Researcher: The target is an antitoxin Xre/MbcA/ParS-like toxin-binding domain-containing protein from Pseudomonadota: MHDISPVTVQQMAETVFESGEIALKWLERPVNALGGYTPSELLRTTKGCRRVCQVLAKIEAGDFS

The starting antibody Fv, numbered sequentially along each chain, is: VH: EVQLLESGGGLVQPGGSLRLSCAASGFTFSTYRMSWVRQAPGKGLELVSDILDADGVVATYYSDSVKDRFTISRDDSKNTLYLQMNSLRAEDTAVYYCTVQRYKAFDYWGQGTLVTVSS VL: DIQLTQSPSSLSASVGDRVTITCRASQSVIYGGTTYLHWYQQKPGKAPKLLIYRASNLKSGVPSRFSGSGSGTDFTLTISSLQPEDFATYYCQHGYGGSSTFGGGTKVEIK

The two are predicted to dock like this:
């Protein structure tokens, strides 16, 4: 398991949004791809962290729905 | 097929302003990070600015060399990227490229538009 | 900001030669299994073209004689058998963190 921790999610978000402040704003708002949950709510489990990273990867790809 | 067409370049005096436009087609414009990358004559490449709108979270980036003078914006209804350039300086002279980012790489590039800042 | 140093700044080579260009980052551009290092080709008077993304992934339509490798801070672009159309300037670029920077470029010329 490539451990996906809250720190890993935060680092990826900072790269995607190019700002720690904007990344935190995104992590705390409801996201449709997460069923209306905030990314922060999902960071309590490895599965939740992985799901958030998957959404961030789609944003990087230009495939955000 | 992805197409990017820059316009609005030209000759301008120091302290002047220009607005660059980039008309985009062939992809879903609204979901991509869009960028301006410039290249001064005979020099390398520099990221000027980029912009992403991810589900209402708007993230903009400006290089230190243009911060507070340039403003990036996008109109997703018109598939158009803009760069408002104010307080232009001789060192802003460059070809300005419109680009589409994927994976934080500059995937597709327009042909570029030349901006010359000279007395 | 992460600095990228390319070497050599220029080289001369013959058609058929194996060419290797290096890019060194001032700190790691690999996090969470994602590599934020990319390579571009630019011919005079033309826009750059993406060749390789995320260190080793060949963009669709790019000839297989191009390859990328490396990890951490040290990356290479290799052209296994140089062709006449490969004479160009090559740039590396990172996209990690809050900024993106390009290397200084490597000009590949005909000998």
């Amino acid at each position: 398991m490539h451990d996906i921790s809250p720190v890993t999610v935060q680092q990826m978000a900072e790269t995607v949004f190019e700002s720690g402040e904007i990344a935190l704003k995104w992590l705390e708002r409801p996201v449709n791809a997460l069923g209306g949950y905030t990314p922060s709510e999902l960071l309590r489990t490895t599965k939740g962290c992985r799901r958030v990273c998957q959404v961030l990867a789609k944003i990087e790809a230009g495939d955000f729905s | 097929e992805v197409q990017l067409l820059e316009s609005g370049g030209g000759l301008v005096q120091p302290g002047g302003s220009l607005r660059l436009s980039c008309a985009a087609s062939g992809f879903t414009f609204s979901t991509y990070r869009m960028s301006w990358v410039r290249q001064a004559p005979g020099k390398g490449l520099e990221l000027v600015s980029d912009i992403l709108d991810a589900d209402g979270v708007v993230a903009t980036y400006y290089s230190d060399s243009v911060k507070d003078r340039f403003t990036i914006s996008r109109d997703d209804s018109k598939n158009t990227l803009y760069l408002q350039m104010n307080s232009l300086r001789a060192e802003d002279t460059a070809v300005y490229y419109c680009t589409v980012q994927r994976y934080k790489a500059f995937d597709y590039w327009g042909q570029g538009t030349l901006v010359t800042v000279s007395s | 900001d992460i600095q990228l140093t390319q070497s050599p700044s220029s080289l001369s080579a013959s058609v058929g030669d194996r060419v290797t260009i290096t890019c060194r980052a001032s700190q790691s551009v690999i996090y969470g299994g994602t590599t934020y290092l990319h390579w571009y080709q630019q011919k005079p008077g033309k826009a750059p073209k993406l060749l390789i993304y995320r260190a080793s992934n060949l963009k669709s339509g790019v000839p297989s004689r191009f390859s990328g490798s490396g990890s951490g801070t040290d990356f290479t672009l290799t052209i296994s058998s140089l062709q006449p159309e490969d004479f160009a300037t090559y740039y590396c670029q990172h996209g990690y963190g809050g900024s993106s920077t390009f290397g200084g470029g490597t000009k590949v010329e005909i000998k």

Modeller: All structures and binding changes here are computed predictions, unconfirmed by measurement.

Researcher: What does heavy-chain Ala54→Leu do?

Modeller: The alanine rests against target Phe17 and Ile59. The candidate ranks worse, so the starting design remains our reference. Its binding geometry is uncertain, but leucine may be too bulky here.

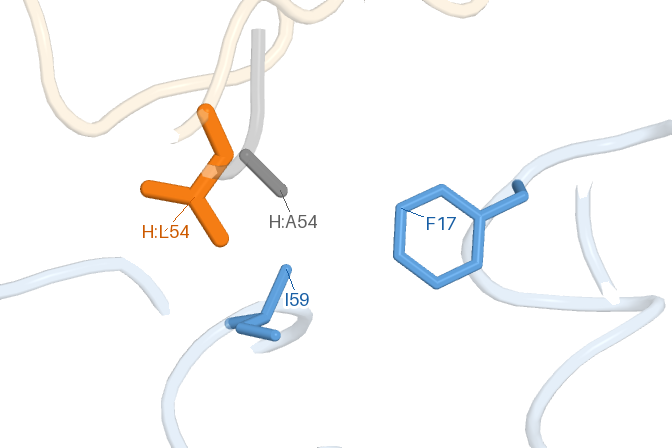
Heavy-chain Ala54→Leu beside target Phe17 and Ile59, with the old side chain gray, the new one orange and target residues blue. Dashes in these pictures mark polar contacts in a single prediction; the text counts only contacts that most of the models share.

Researcher: And heavy-chain Arg33→Tyr / light-chain Tyr36→His?

Modeller: The arginine hydrogen-bonds to the target's Val16 backbone and forms a salt bridge with its Glu18. The light-chain tyrosine touches target Thr15 and hydrogen-bonds to target Glu60. The predicted loss is large. No reliable structure emerges; losing those polar bonds could explain it, though neither mutation can be singled out.

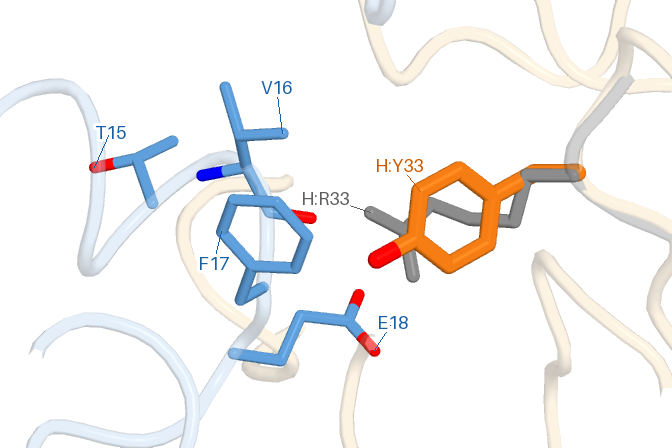
Heavy-chain Arg33→Tyr, laid onto the reference pose, near target Val16 and Glu18.

Researcher: What about heavy-chain Leu52→His?

Modeller: Leucine lies against target Phe17 and Ile59. This candidate is predicted to bind far more weakly. Histidine cannot be placed with confidence, but its polar ring probably suits this hydrophobic patch poorly.

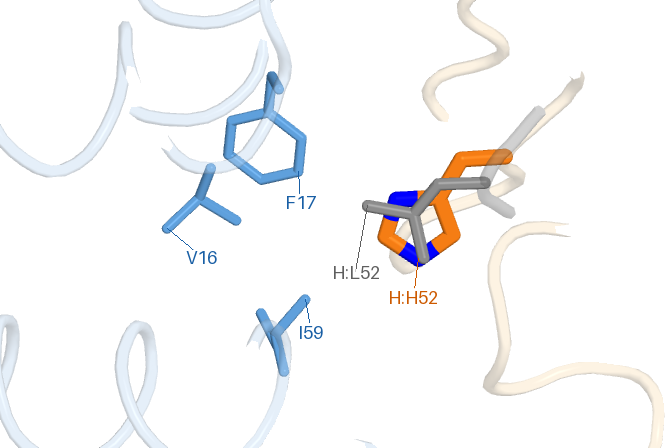
Heavy-chain Leu52→His with target Val16, Phe17 and Ile59.

Researcher: How does heavy-chain Arg33→Lys / light-chain Tyr96→Trp fare?

Modeller: The arginine holds target Val16 and Glu18, while the tyrosine only grazes target Thr15. The pair is predicted to be deleterious, and its contacts are unresolved. Lysine keeps the charge but may miss arginine's hydrogen-bond geometry, or tryptophan may crowd the site.

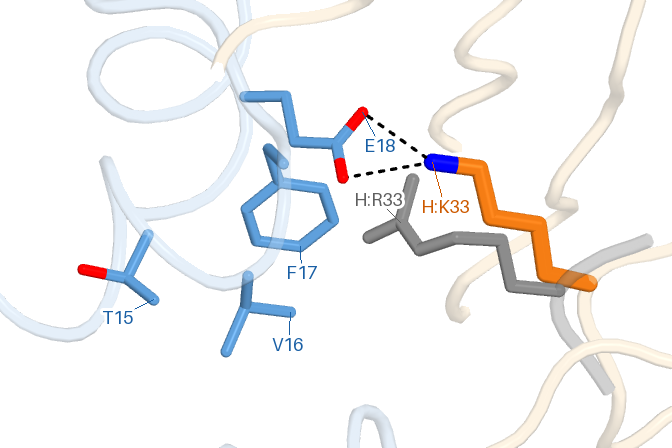
Heavy-chain Arg33→Lys near target Val16, Phe17 and Glu18.

Researcher: What happens with heavy-chain Asp55→Glu?

Modeller: This CDR-H2 aspartate touches target Phe64. The mutation is predicted to be beneficial and joins the reference. Glutamate keeps that contact and adds a hydrogen bond from its backbone to target Arg29. The longer side chain may let the loop settle more favorably.

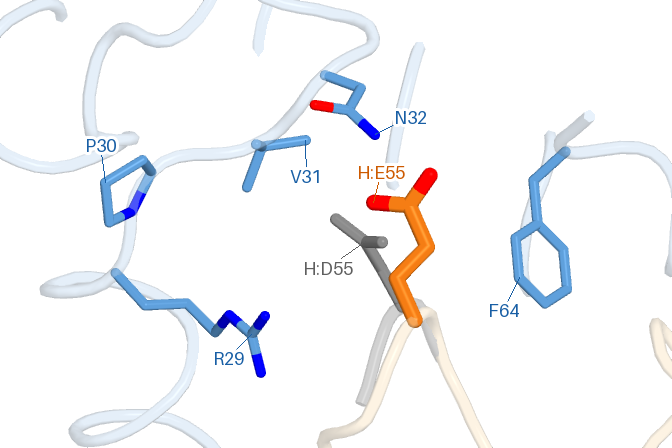
Heavy-chain Asp55→Glu with target Arg29, Asn32 and Phe64.

Researcher: And light-chain Gly95→Arg / Tyr96→Gln?

Modeller: Both original CDR-L3 residues merely brush target Thr15. The candidate is predicted to bind more tightly and becomes the reference. Arginine forms a salt bridge with target Glu18, while glutamine sits against target Thr15 and hydrogen-bonds to its backbone. Among other shifts, heavy-chain Lys104 gains a salt bridge to target Glu60, and heavy-chain Glu55 trades the target's Phe64 for its Asn32. Better polar pairing probably helps, but the credit belongs to the pair.

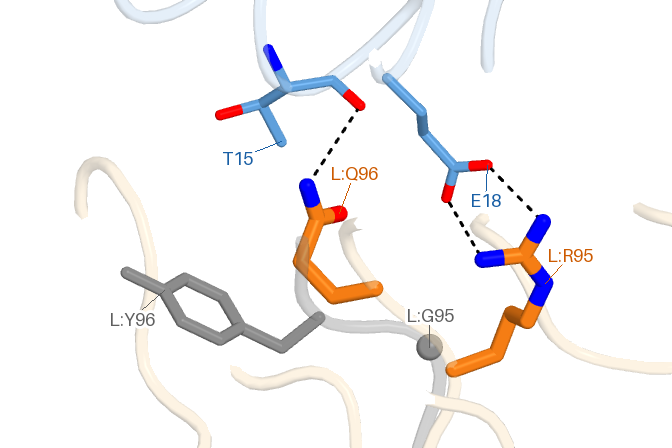
Light-chain Gly95→Arg / Tyr96→Gln near target Thr15 and Glu18, with the old binder laid onto the new pose.

Researcher: What does heavy-chain Leu52→Glu give?

Modeller: This leucine covers target Phe17 and Ile59. The candidate ranks far worse, with no dependable pose. Burying a charge there is probably costly; together with histidine, this suggests the position needs a nonpolar side chain.

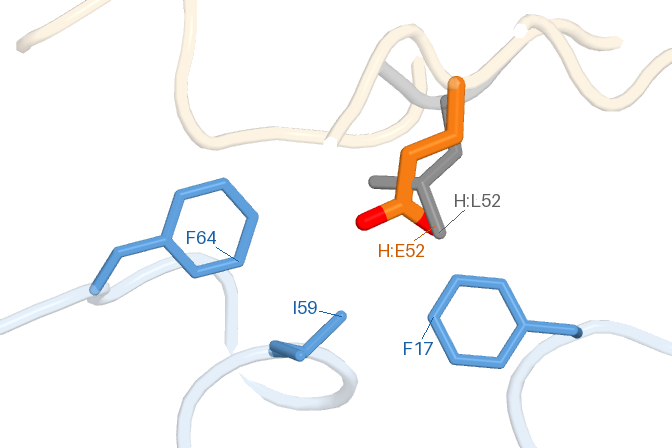
Heavy-chain Leu52→Glu, laid onto the reference pose, beside target Phe17, Ile59 and Phe64.

Researcher: How about heavy-chain Ala59→Met?

Modeller: Alanine touches target Ile22 in the reference. The mutation is predicted to be severely damaging. Methionine reaches target Phe17, Glu18 and Ile22, but heavy-chain Leu52 loses target Ile59, and heavy-chain Glu55 loses its hydrogen bond to target Asn32. The added bulk may pry CDR-H2 out of position.

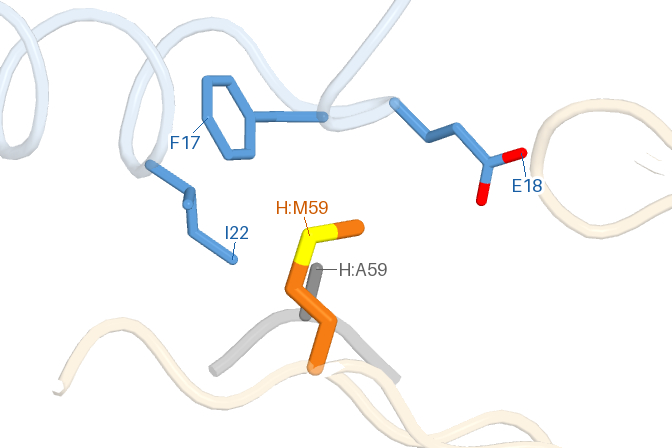
Heavy-chain Ala59→Met with target Phe17, Glu18 and Ile22.

Researcher: And heavy-chain Tyr32→Asn?

Modeller: This CDR-H1 tyrosine leans on target Gly62. The result is a predicted gain, carried into the reference. Asparagine keeps the contact and hydrogen-bonds to the target's Asp63 backbone. Heavy-chain Phe27 and Thr28 now meet target Phe64 and Asp63, respectively, although heavy-chain Thr31 loses contacts. A smaller residue may let the target's C-terminal tail nestle against the loop.

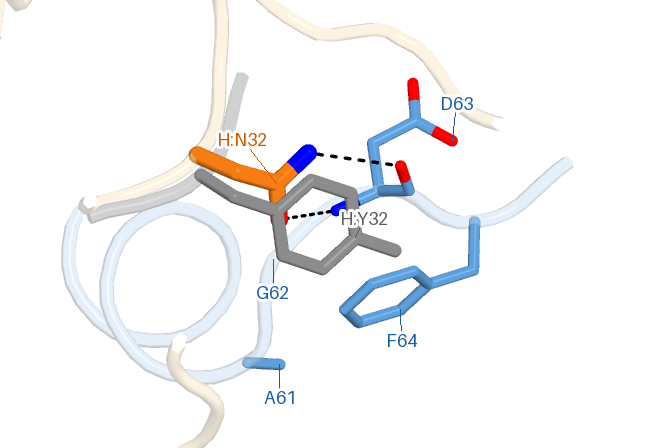
Heavy-chain Tyr32→Asn beside target Gly62, Asp63 and Phe64.

Researcher: What comes of light-chain Tyr36→Phe / Gly97→Ala?

Modeller: Tyrosine touches target Thr15 and hydrogen-bonds to target Glu60; the glycine backbone bonds to target Glu18. The pair is predicted to be neutral and is not kept. Phenylalanine retains the packing, but both hydrogen bonds disappear. They may contribute little, or new packing between heavy-chain Lys104 and target Glu60 may compensate.

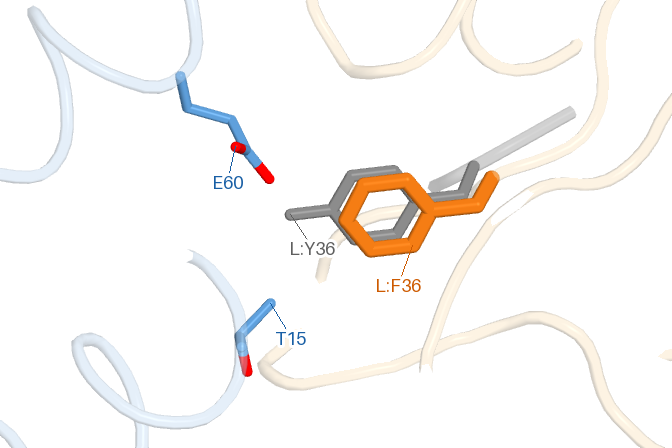
Light-chain Tyr36→Phe with target Thr15 and Glu60.

Researcher: What about heavy-chain Thr28→Asn?

Modeller: Threonine contacts target Asp63. The candidate ranks about the same, so the reference stands. Asparagine adds backbone and side-chain hydrogen bonds to that aspartate, which perhaps only repay the cost of displacing water.

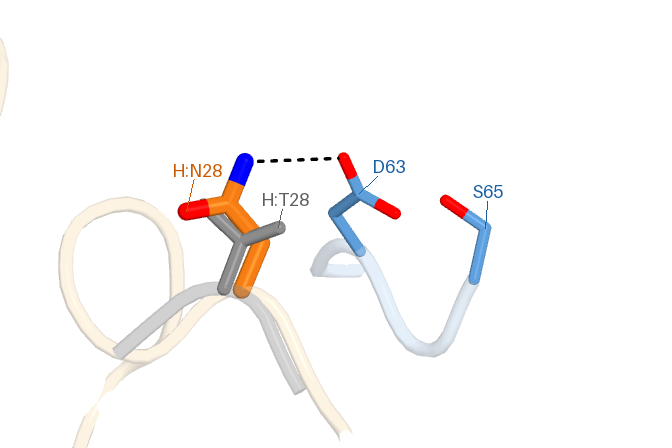
Heavy-chain Thr28→Asn near target Asp63 and Ser65.

Researcher: How does heavy-chain Arg33→Trp / Tyr103→Thr do?

Modeller: Arginine bonds to target Val16 and Glu18; tyrosine lies against target Glu60 and Ala61, with a backbone hydrogen bond to the former. The candidate is predicted to bind much more weakly. Tryptophan touches target Phe17 but makes neither of arginine's bonds, while threonine keeps the backbone bond and loses the packing against target Glu60. Every candidate replacing this arginine has lost ground, suggesting it matters, although each carries a second mutation.

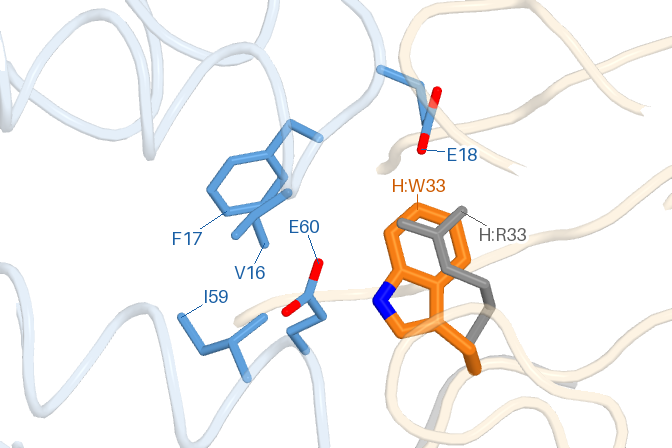
Heavy-chain Arg33→Trp among target Val16, Phe17 and Glu18.

Researcher: And light-chain Tyr36→His / Arg95→Thr?

Modeller: Tyrosine engages target Thr15 and Glu60, and arginine pairs with target Glu18. This is a large predicted loss. Histidine scarcely reaches the tyrosine's partners, and threonine makes no lasting contact. The salt bridge from heavy-chain Lys104 to target Glu60 also goes, as does the hydrogen bond from light-chain Gln96 to target Thr15. Together, the mutations seem to unravel a polar network.

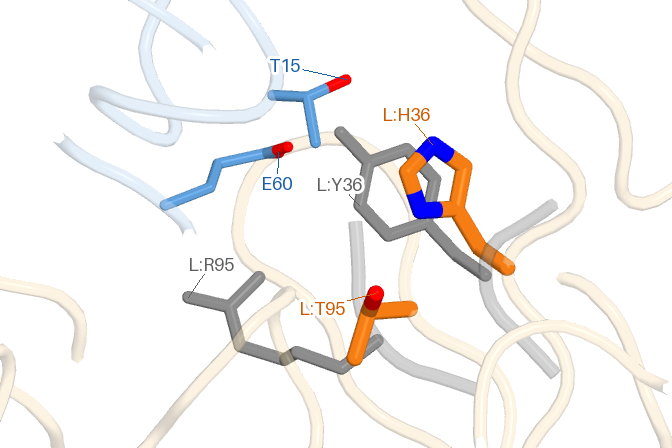
Light-chain Tyr36→His / Arg95→Thr near target Thr15 and Glu60, with the old binder laid onto the new pose.

Researcher: What happens with light-chain Tyr36→Lys / Gly97→Tyr?

Modeller: The original tyrosine meets target Thr15 and Glu60, and glycine bonds to target Glu18. The candidate ranks worse. Lysine forms a salt bridge with target Glu60, and the new tyrosine keeps the backbone bond while touching target Glu14 and Glu18. However, light-chain positions 36 and 96 no longer press against target Thr15, which may outweigh the additions.

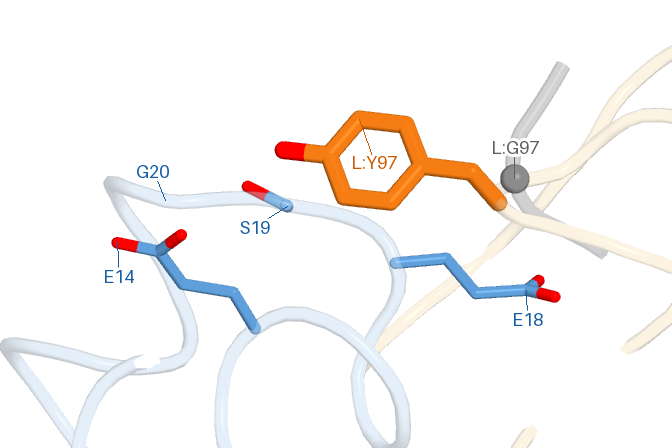
Light-chain Gly97→Tyr beside target Glu14 and Glu18.

Researcher: And light-chain Gly97→Lys?

Modeller: Glycine reaches target Glu18 through its backbone. The mutation is predicted to be tolerated without benefit, leaving the reference unchanged. Lysine preserves that hydrogen bond but forms no salt bridge, so its charge probably goes unused.

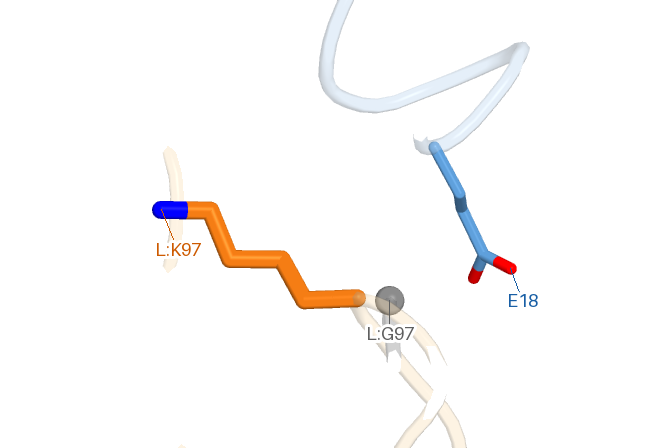
Light-chain Gly97→Lys with target Glu18.

Researcher: Which design ranks best overall?

Modeller: The one carrying heavy-chain Tyr32→Asn / Asp55→Glu and light-chain Gly95→Arg / Tyr96→Gln. It ranks far better than the start, with moderate confidence in its modelled interface: VH: EVQLLESGGGLVQPGGSLRLSCAASGFTFSTNRMSWVRQAPGKGLELVSDILDAEGVVATYYSDSVKDRFTISRDDSKNTLYLQMNSLRAEDTAVYYCTVQRYKAFDYWGQGTLVTVSS VL: DIQLTQSPSSLSASVGDRVTITCRASQSVIYGGTTYLHWYQQKPGKAPKLLIYRASNLKSGVPSRFSGSGSGTDFTLTISSLQPEDFATYYCQHRQGGSSTFGGGTKVEIK

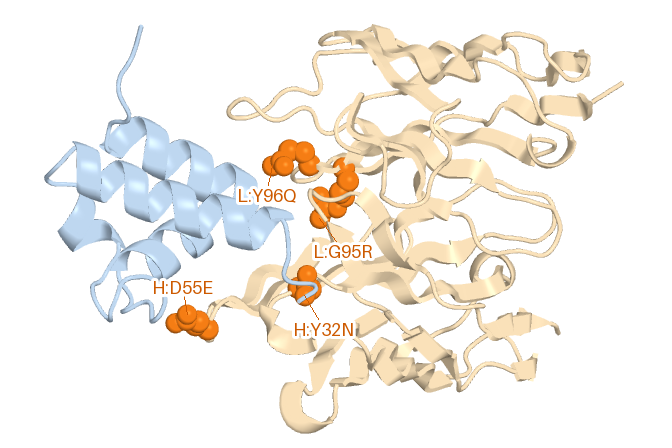
The final complex, with the target pale blue, the binder pale orange and the mutated side chains as orange spheres.

Researcher: What does this target want from a binder?

Modeller: The predictions favor positive charges that reach target Glu18: heavy-chain Arg33 and Lys104, and light-chain Arg95. Nearby, light-chain Gln96 and a tyrosine or phenylalanine at light-chain position 36 cover target Thr15, while heavy-chain Arg102, Tyr103 and Lys104 hold the target's Glu60 and Ala61.

Around target Phe17, they favor closely fitted nonpolar residues: heavy-chain Leu52 and Val57, with small alanines at heavy-chain positions 54 and 59. Heavy-chain Asn32 suits the target's tail, and heavy-chain Glu55 its loop from Arg29 to Asn32.

They disfavor polar replacements for heavy-chain Leu52 and added bulk at either alanine. On the evidence of paired mutations only, they also caution against replacing heavy-chain Arg33 or light-chain Arg95, or putting histidine or lysine at light-chain position 36. Extra contacts alone do not ensure a predicted gain, particularly when existing packing is disturbed.